The target is the FDX-ACB domain of the phenylalanine--tRNA ligase beta subunit from Escherichia coli O157:H7.

Target sequence: SRFPANRRDIAVVVAENVPAADILSECKKVGVNQVVGVNLFDVYRGKGVAEGYKSLAISLILQDTSRTLEEEEIAATVAKCVEALKERFQASLR

Starting minibinder sequence: DEEIERLRRAFRELWRRHAPRGEPGYERRREAAFRAYLREVRERRGVDDPEEILDRAESLFEAVPGVFFRLADRALAQ

Co-folded model of the target and the binder:
């Protein structure tokens, strides 16, 4: 009997030379206890994104097998992932 | 509609080039991925240009080789 899964989407802008796979791996690593899925669903290079950069739209799937996650915990885990991306890859939130 | 069929055919070609064959549910996964992707890119991201839709799909295939398999699996789990 599984507890609910939670989807939260983020969009981050990174330099073109940052592999998308590294971004996904970092989110999974940072969220190892609660993030059960990290999915890329868009790569965008158009209006609003500086030349030499790309926007990555990522869904984080959060779940705990032992309890229902509270909204504050979900937000904290997402924030932790975002901060890690900012520190390691110079990512910015879009 | 004819635009969606054109998009589906082009997406299937991208899938064929990037996805392993012979897996159970190959065609079902391919169609689920297409529908989920089209909903995301048109409805959530507001992209209407067919060429842009396909360019972004190709970018996704190239960026993370298994990305559309994961999308298909999530869509089918619902």
């Amino acid at each position: 009997s599984r507890f609910p899964a939670n989807r939260r989407d983020i969009a981050v802008v990174v330099a073109e030379n940052v592999p998308a796979a590294d971004i996904l791996s970092e989110c999974k690593k940072v969220g190892v206890n609660q993030v059960v899925g990290v999915n890329l669903f868009d790569v965008y290079r158009g209006k609003g994104v500086a030349e030499g950069y790309k926007s990555l739209a990522i869904s984080l799937i959060l779940q705990d097998t032992s309890r229902t996650l509270e909204e504050e915990e979900i937000a904290a885990t997402v924030a932790k992932c975002v901060e890690a991306l900012k520190e390691r890859f110079q990512a910015s939130l879009r | 509609d004819e635009e969606i069929e054109r998009l589906r055919r082009a997406f299937r070609e991208l899938w064929r080039r990037h996805a392993p064959r012979g897996e159970p549910g190959y065609e079902r996964r391919r169609e689920a991925a297409f529908r989920a992707y089209l909903r995301e890119v048109r409805e959530r991201r507001g992209v209407d240009d067919p060429e842009e839709i396909l360019d972004r799909a190709e970018s996704l295939f190239e960026a993370v080789p298994g990305v559309f398999f994961r999308l298909a699996d999530r869509a089918l789990a619902q």

Every structure and every verdict on binding here comes from a computed prediction, not a measurement.

## Variant 1: S59W and L60W

Neighbors S59 and L60 in the binder's third helix both become tryptophan. The starting design, our first parent, has no reliable pose on the target, so their contacts are unknown.

This variant is predicted to bind less strongly. It has no dependable pose either, and the effects of the two bulky rings cannot be separated.

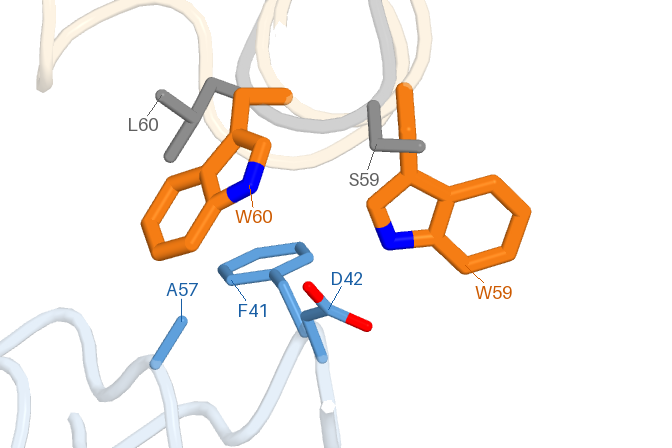
S59W and L60W near target F41, D42 and A57, with the parent overlaid on the new pose, old side chains in gray, new ones in orange and target residues in blue. Throughout, dashed lines are the polar contacts of just the one model drawn; the text follows the consensus of the predictions, so the two can differ.

## Variant 2: R56M and R70S

Two binder arginines with no assignable contacts change: R56 in helix 3 to methionine, and R70 in helix 4 to serine.

The binder bearing both is predicted to stick less well than the parent. It loses two positive charges, but without a settled pose the decline cannot be traced to either.

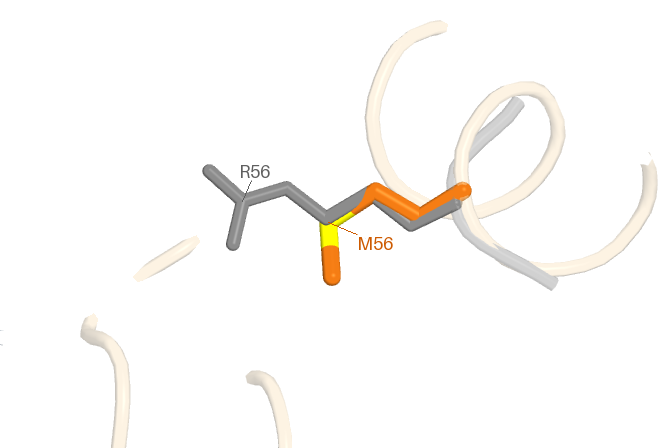
R56M, with the parent overlaid on the new pose and no target residue near enough to draw.

## Variant 3: R70I

Binder R70, its partners still unknown, now changes alone to the branched, hydrophobic isoleucine.

Computed against the parent, the outcome is negative for binding. The binder's placement stays uncertain, leaving no contacts to explain why.

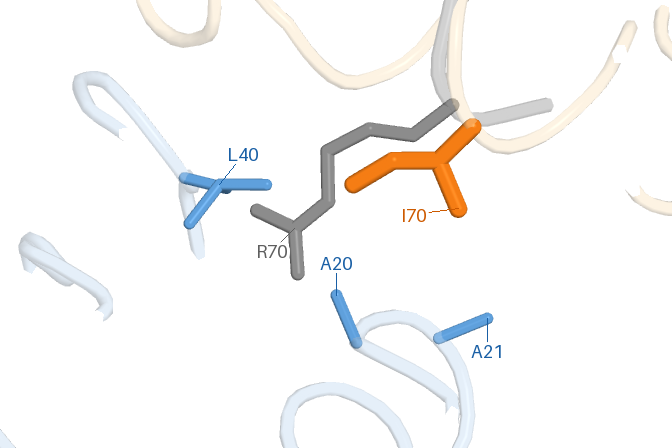
R70I near target A20, A21 and L40, with the parent overlaid on the new pose.

## Variant 4: R44G

R44G removes a whole side chain from the binder's second helix, where the parent offers no trustworthy contacts.

Checked in silico, it looks like a wash. G44 makes no consistent contact with the target, and the parent keeps its arginine.

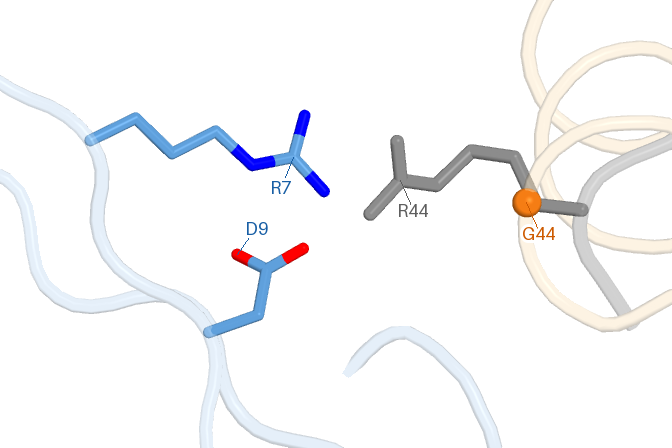
R44G with target R7 and D9.

## Variant 5: L60E

L60E replaces a hydrophobic side chain in binder helix 3 with a negatively charged one. What the leucine touches in the parent is unresolved.

The L60E variant is predicted to bind more weakly. No credible pose emerges, so the cause remains open.

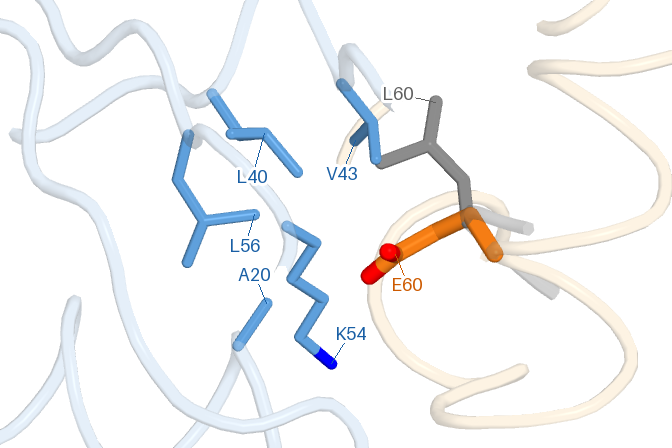
L60E near target A20, L40, V43, K54 and L56, with the parent overlaid on the new pose.

## Variant 6: V67I

Binder V67, in helix 4 and without established contacts, grows by one carbon to isoleucine.

The binder bearing V67I is expected to hold the target less well than the parent. It too cannot be placed with confidence, and the starting design remains the parent.

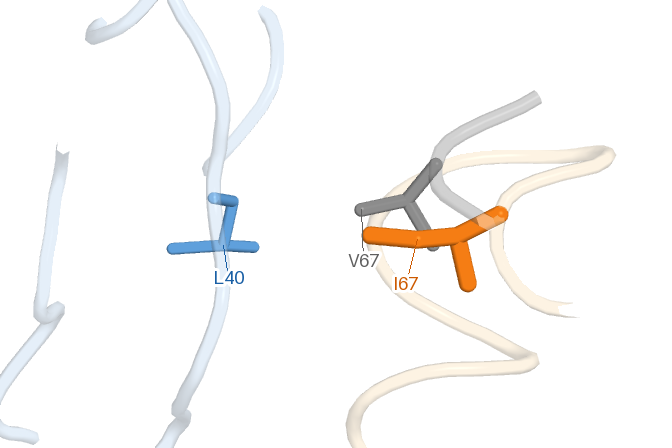
V67I with target L40.

## Variant 7: R45M and V64M

Methionine replaces both binder R45 in helix 2 and binder V64 in the loop after helix 3. Neither old residue has known partners.

The computed outcome is strongly positive for binding, and this variant becomes the parent. There is now a defined pose: binder M45 rests against target F41 and D42, while binder M64 nestles among target A20, A21, L24 and L40.

Methionine is long, flexible and nonpolar, which plausibly suits both the aromatic ring at the first site and the aliphatic patch at the second. Since the mutations arrive together, the credit belongs to the pair.

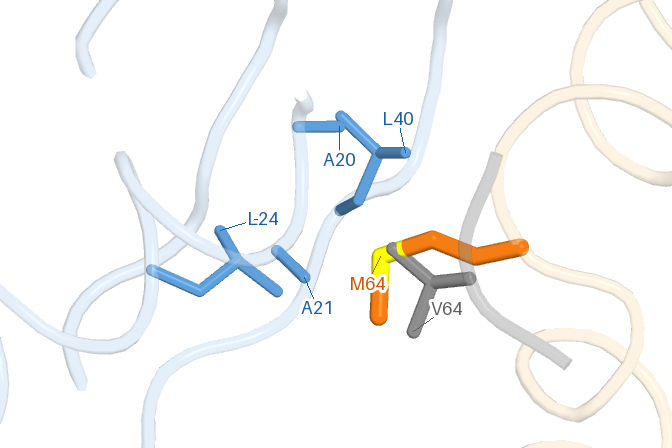
V64M with target A20, A21, L24 and L40.

## Variant 8: V41I

Binder V41, in helix 2, has no lasting contact with the target. Here it becomes isoleucine.

In silico, this looks like a large downgrade. I41 only grazes target D42, but contacts shift elsewhere. Binder M45 and L60 both leave target F41, binder L60 and A63 settle against target V43, and binder E62 forms a salt bridge with target R45. In this pose, the new contacts apparently fail to make up for the lost packing on target F41.

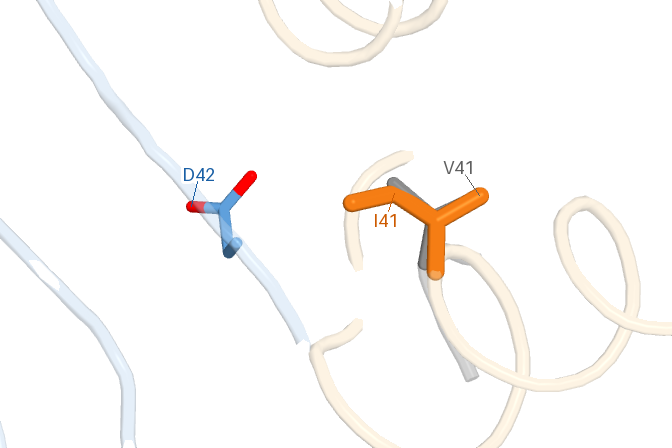
V41I with target D42.

## Variant 9: S59F

Binder S59, in helix 3, lies against target V43 and hydrogen-bonds to target R45. The mutation swaps it for phenylalanine.

The S59F variant is expected to bind far less strongly, and the defined pose disappears. Phenylalanine has no hydroxyl for the hydrogen bond, and its ring is likely too large for a spot where serine already meets the target.

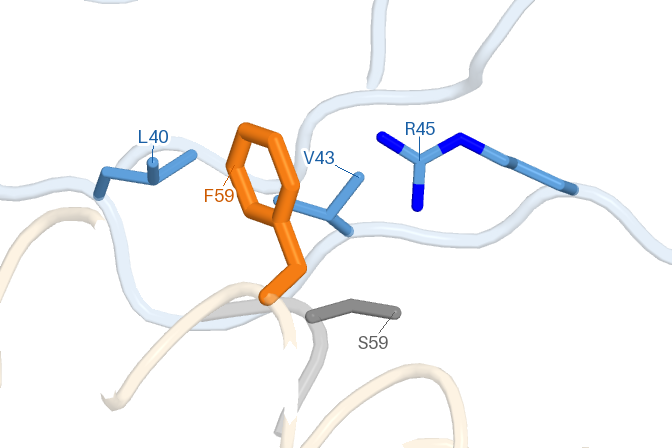
S59F with target L40, V43 and R45.

## Variant 10: M64N

Binder M64, the loop residue touching target A20, A21, L24 and L40, becomes asparagine.

The binder bearing M64N is predicted to stick far worse than the parent and can no longer be placed reliably. A short, polar amide is presumably a poor match for alanines and leucines, whose side chains offer it no hydrogen bonds. Binder M45 is still present but does not preserve the pose.

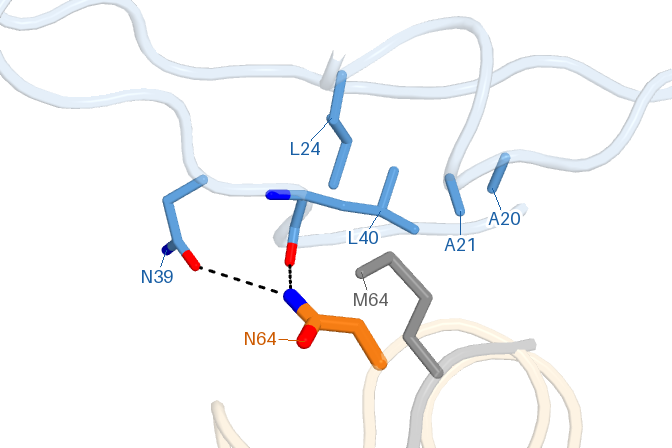
M64N with target A20, A21, L24, N39 and L40.

## Variant 11: R44Q

In the current parent, binder R44 forms a salt bridge with target D9 while lying near the positive charge of target R7. R44Q makes it neutral.

Computed against the parent, the result is strongly negative for binding, with no dependable pose. The salt bridge seems to be worth more than any relief from repulsion between the arginines.

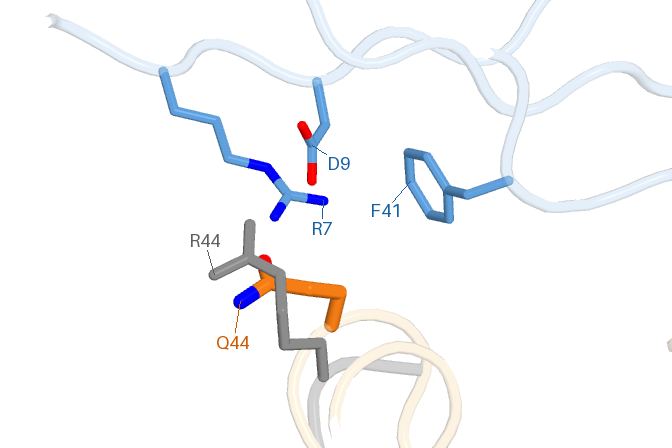
R44Q with target R7, D9 and F41.

## Variant 12: R44E

The same binder arginine, paired with target D9 and close to target R7, now reverses its charge.

Checked computationally, R44E looks like a downgrade. E44 finds no stable partner, not even target R7, and binder M45 slips off target F41. Losing the bridge to target D9 could account for both R44Q and R44E, though the contacts do not explain why glutamate costs less. The earlier, neutral R44G came from a parent with no defined pose to lose.

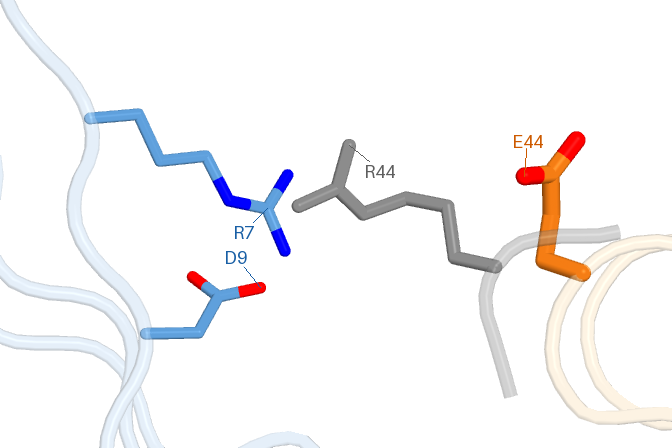
R44E with target R7 and D9.

## Variant 13: H18Y and V41I

H18Y in binder helix 1 is combined with V41I in helix 2. Neither original residue consistently touches the target.

This variant is predicted to bind about as strongly as the parent, which stays in place. Y18 makes no regular contact, and I41 just brushes target D42. These contacts do not explain why the pair fares so much better than V41I alone.

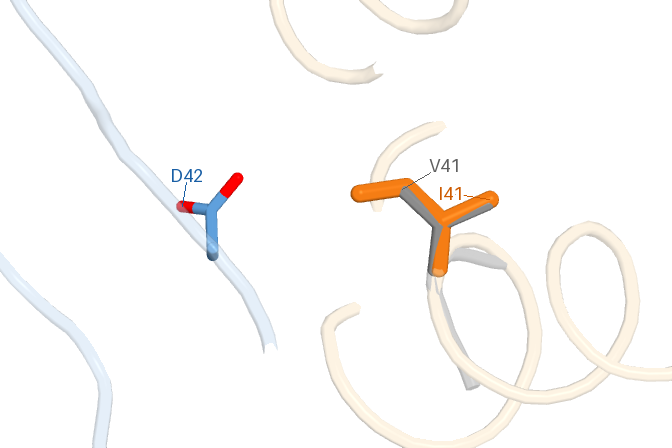
V41I in the double mutant, with target D42.

## Variant 14: M45L and R56H

Binder M45, which leans on target F41 and D42, becomes leucine. Binder R56, which lies against target D42 and Y44 and forms a salt bridge with that aspartate, becomes histidine.

The binder bearing both is expected to stick much less well, and its pose becomes uncertain. Histidine is shorter than arginine and mostly uncharged, while branched leucine lacks methionine's reach. Either change, or both, could be responsible.

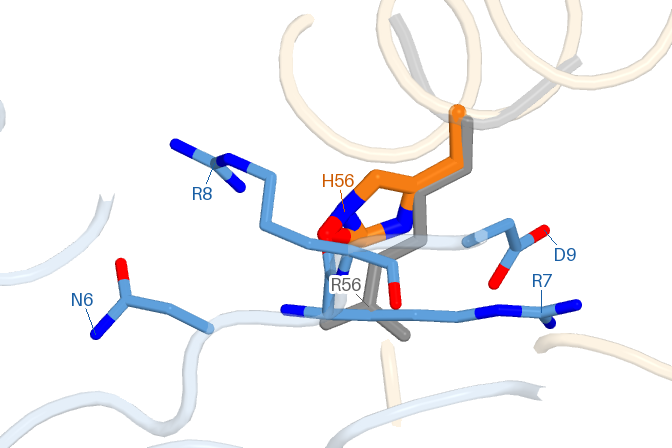
R56H near target N6, R7, R8 and D9, with the parent overlaid on the new pose.

## Variant 15: L54R

Binder L54 sits in helix 3 without a persistent target contact. The mutation turns it into arginine.

The computed outcome is positive for binding, and L54R joins the two methionines in the parent. R54 has no regular partner on the target either, so direct contacts do not explain the gain. An effect on the binder's own helices or overall charge is possible.

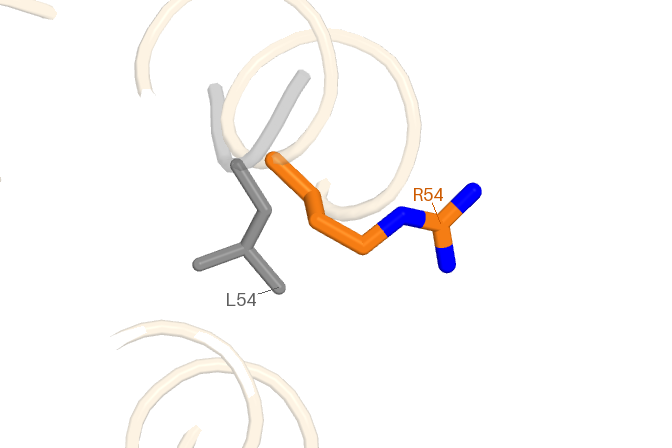
L54R, with no target residue near enough to draw.

## Variant 16: V41I

Binder V41, still without a stable target contact, becomes isoleucine in the parent that carries R54.

Checked in silico, it looks like an upgrade, and it is carried forward. I41 now rests against target D42, where before it only skimmed it. The extra carbon may fill a small gap, but the same mutation was a large setback alone in the previous parent and neutral alongside H18Y. Its value evidently depends on the rest of the sequence.

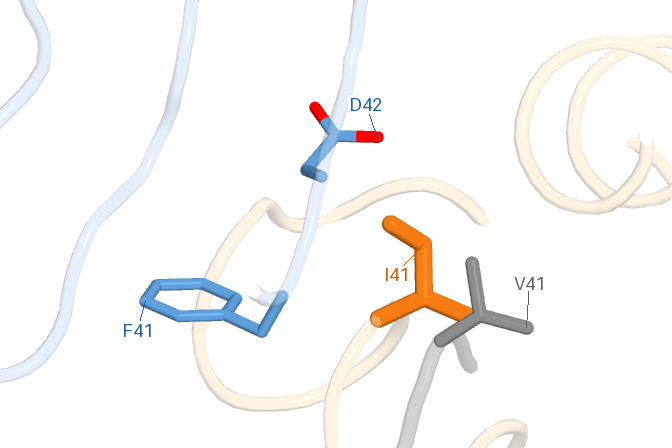
V41I with target F41 and D42.

## Variant 17: H18Y

Binder H18, which has no sustained contact from its place in helix 1, changes to tyrosine on its own.

The H18Y variant is expected to bind about as strongly as the parent and is not kept. Y18 gains no steady partner. Binder R56 loses its packing against target D42, at no evident cost.

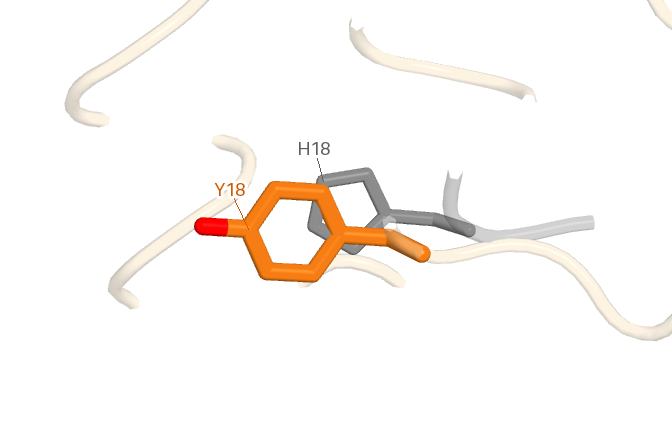
H18Y, with no target residue near enough to draw.

## Variant 18: S59L

Binder S59 still touches target V43 and hydrogen-bonds to target R45. This time leucine takes its place.

The binder bearing S59L is predicted to stick far worse than the parent, and it loses its defined pose. As with phenylalanine, added bulk and a missing hydroxyl are the likely causes, although these variants cannot tell the two apart.

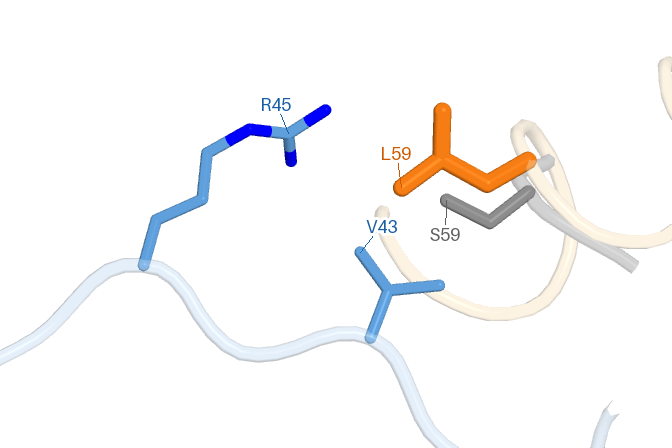
S59L near target V43 and R45, with the parent overlaid on the new pose.

## What this target wants

The best design is variant 16, which carries V41I, R45M, L54R and V64M. It has a confidently modelled interface and is predicted to bind far better than the start.

Final sequence: DEEIERLRRAFRELWRRHAPRGEPGYERRREAAFRAYLREIRERMGVDDPEEIRDRAESLFEAMPGVFFRLADRALAQ

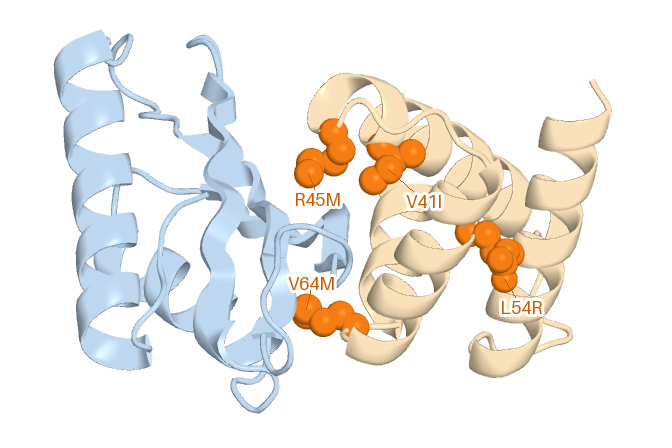
The final complex, with the target in pale blue, the binder in pale orange and the side chains that differ from the start as orange spheres.

The predictions favor hydrophobic cover for the target's strands and the adjacent helix. Binder M45 lies on target F41, D42 and A57, binder L60 on target L40 and F41, and binder M64 on target A20, L24 and L40. Binder I41 adds packing against target D42, but helps only in the design carrying R54.

Around that center, they favor matched polar partners. Binder R44 and R56 form salt bridges with target D9 and D42 respectively, and the small binder S59 hydrogen-bonds to target R45. Binder E40 also pairs with target R7, though no variant tests it.

On the binder, the predictions argue against bulky hydrophobic residues at 59, a short polar residue at 64, neutralizing or reversing the charge at 44, and shortening M45 and R56 together. They also disfavor changes that pull the binder's packing away from target F41.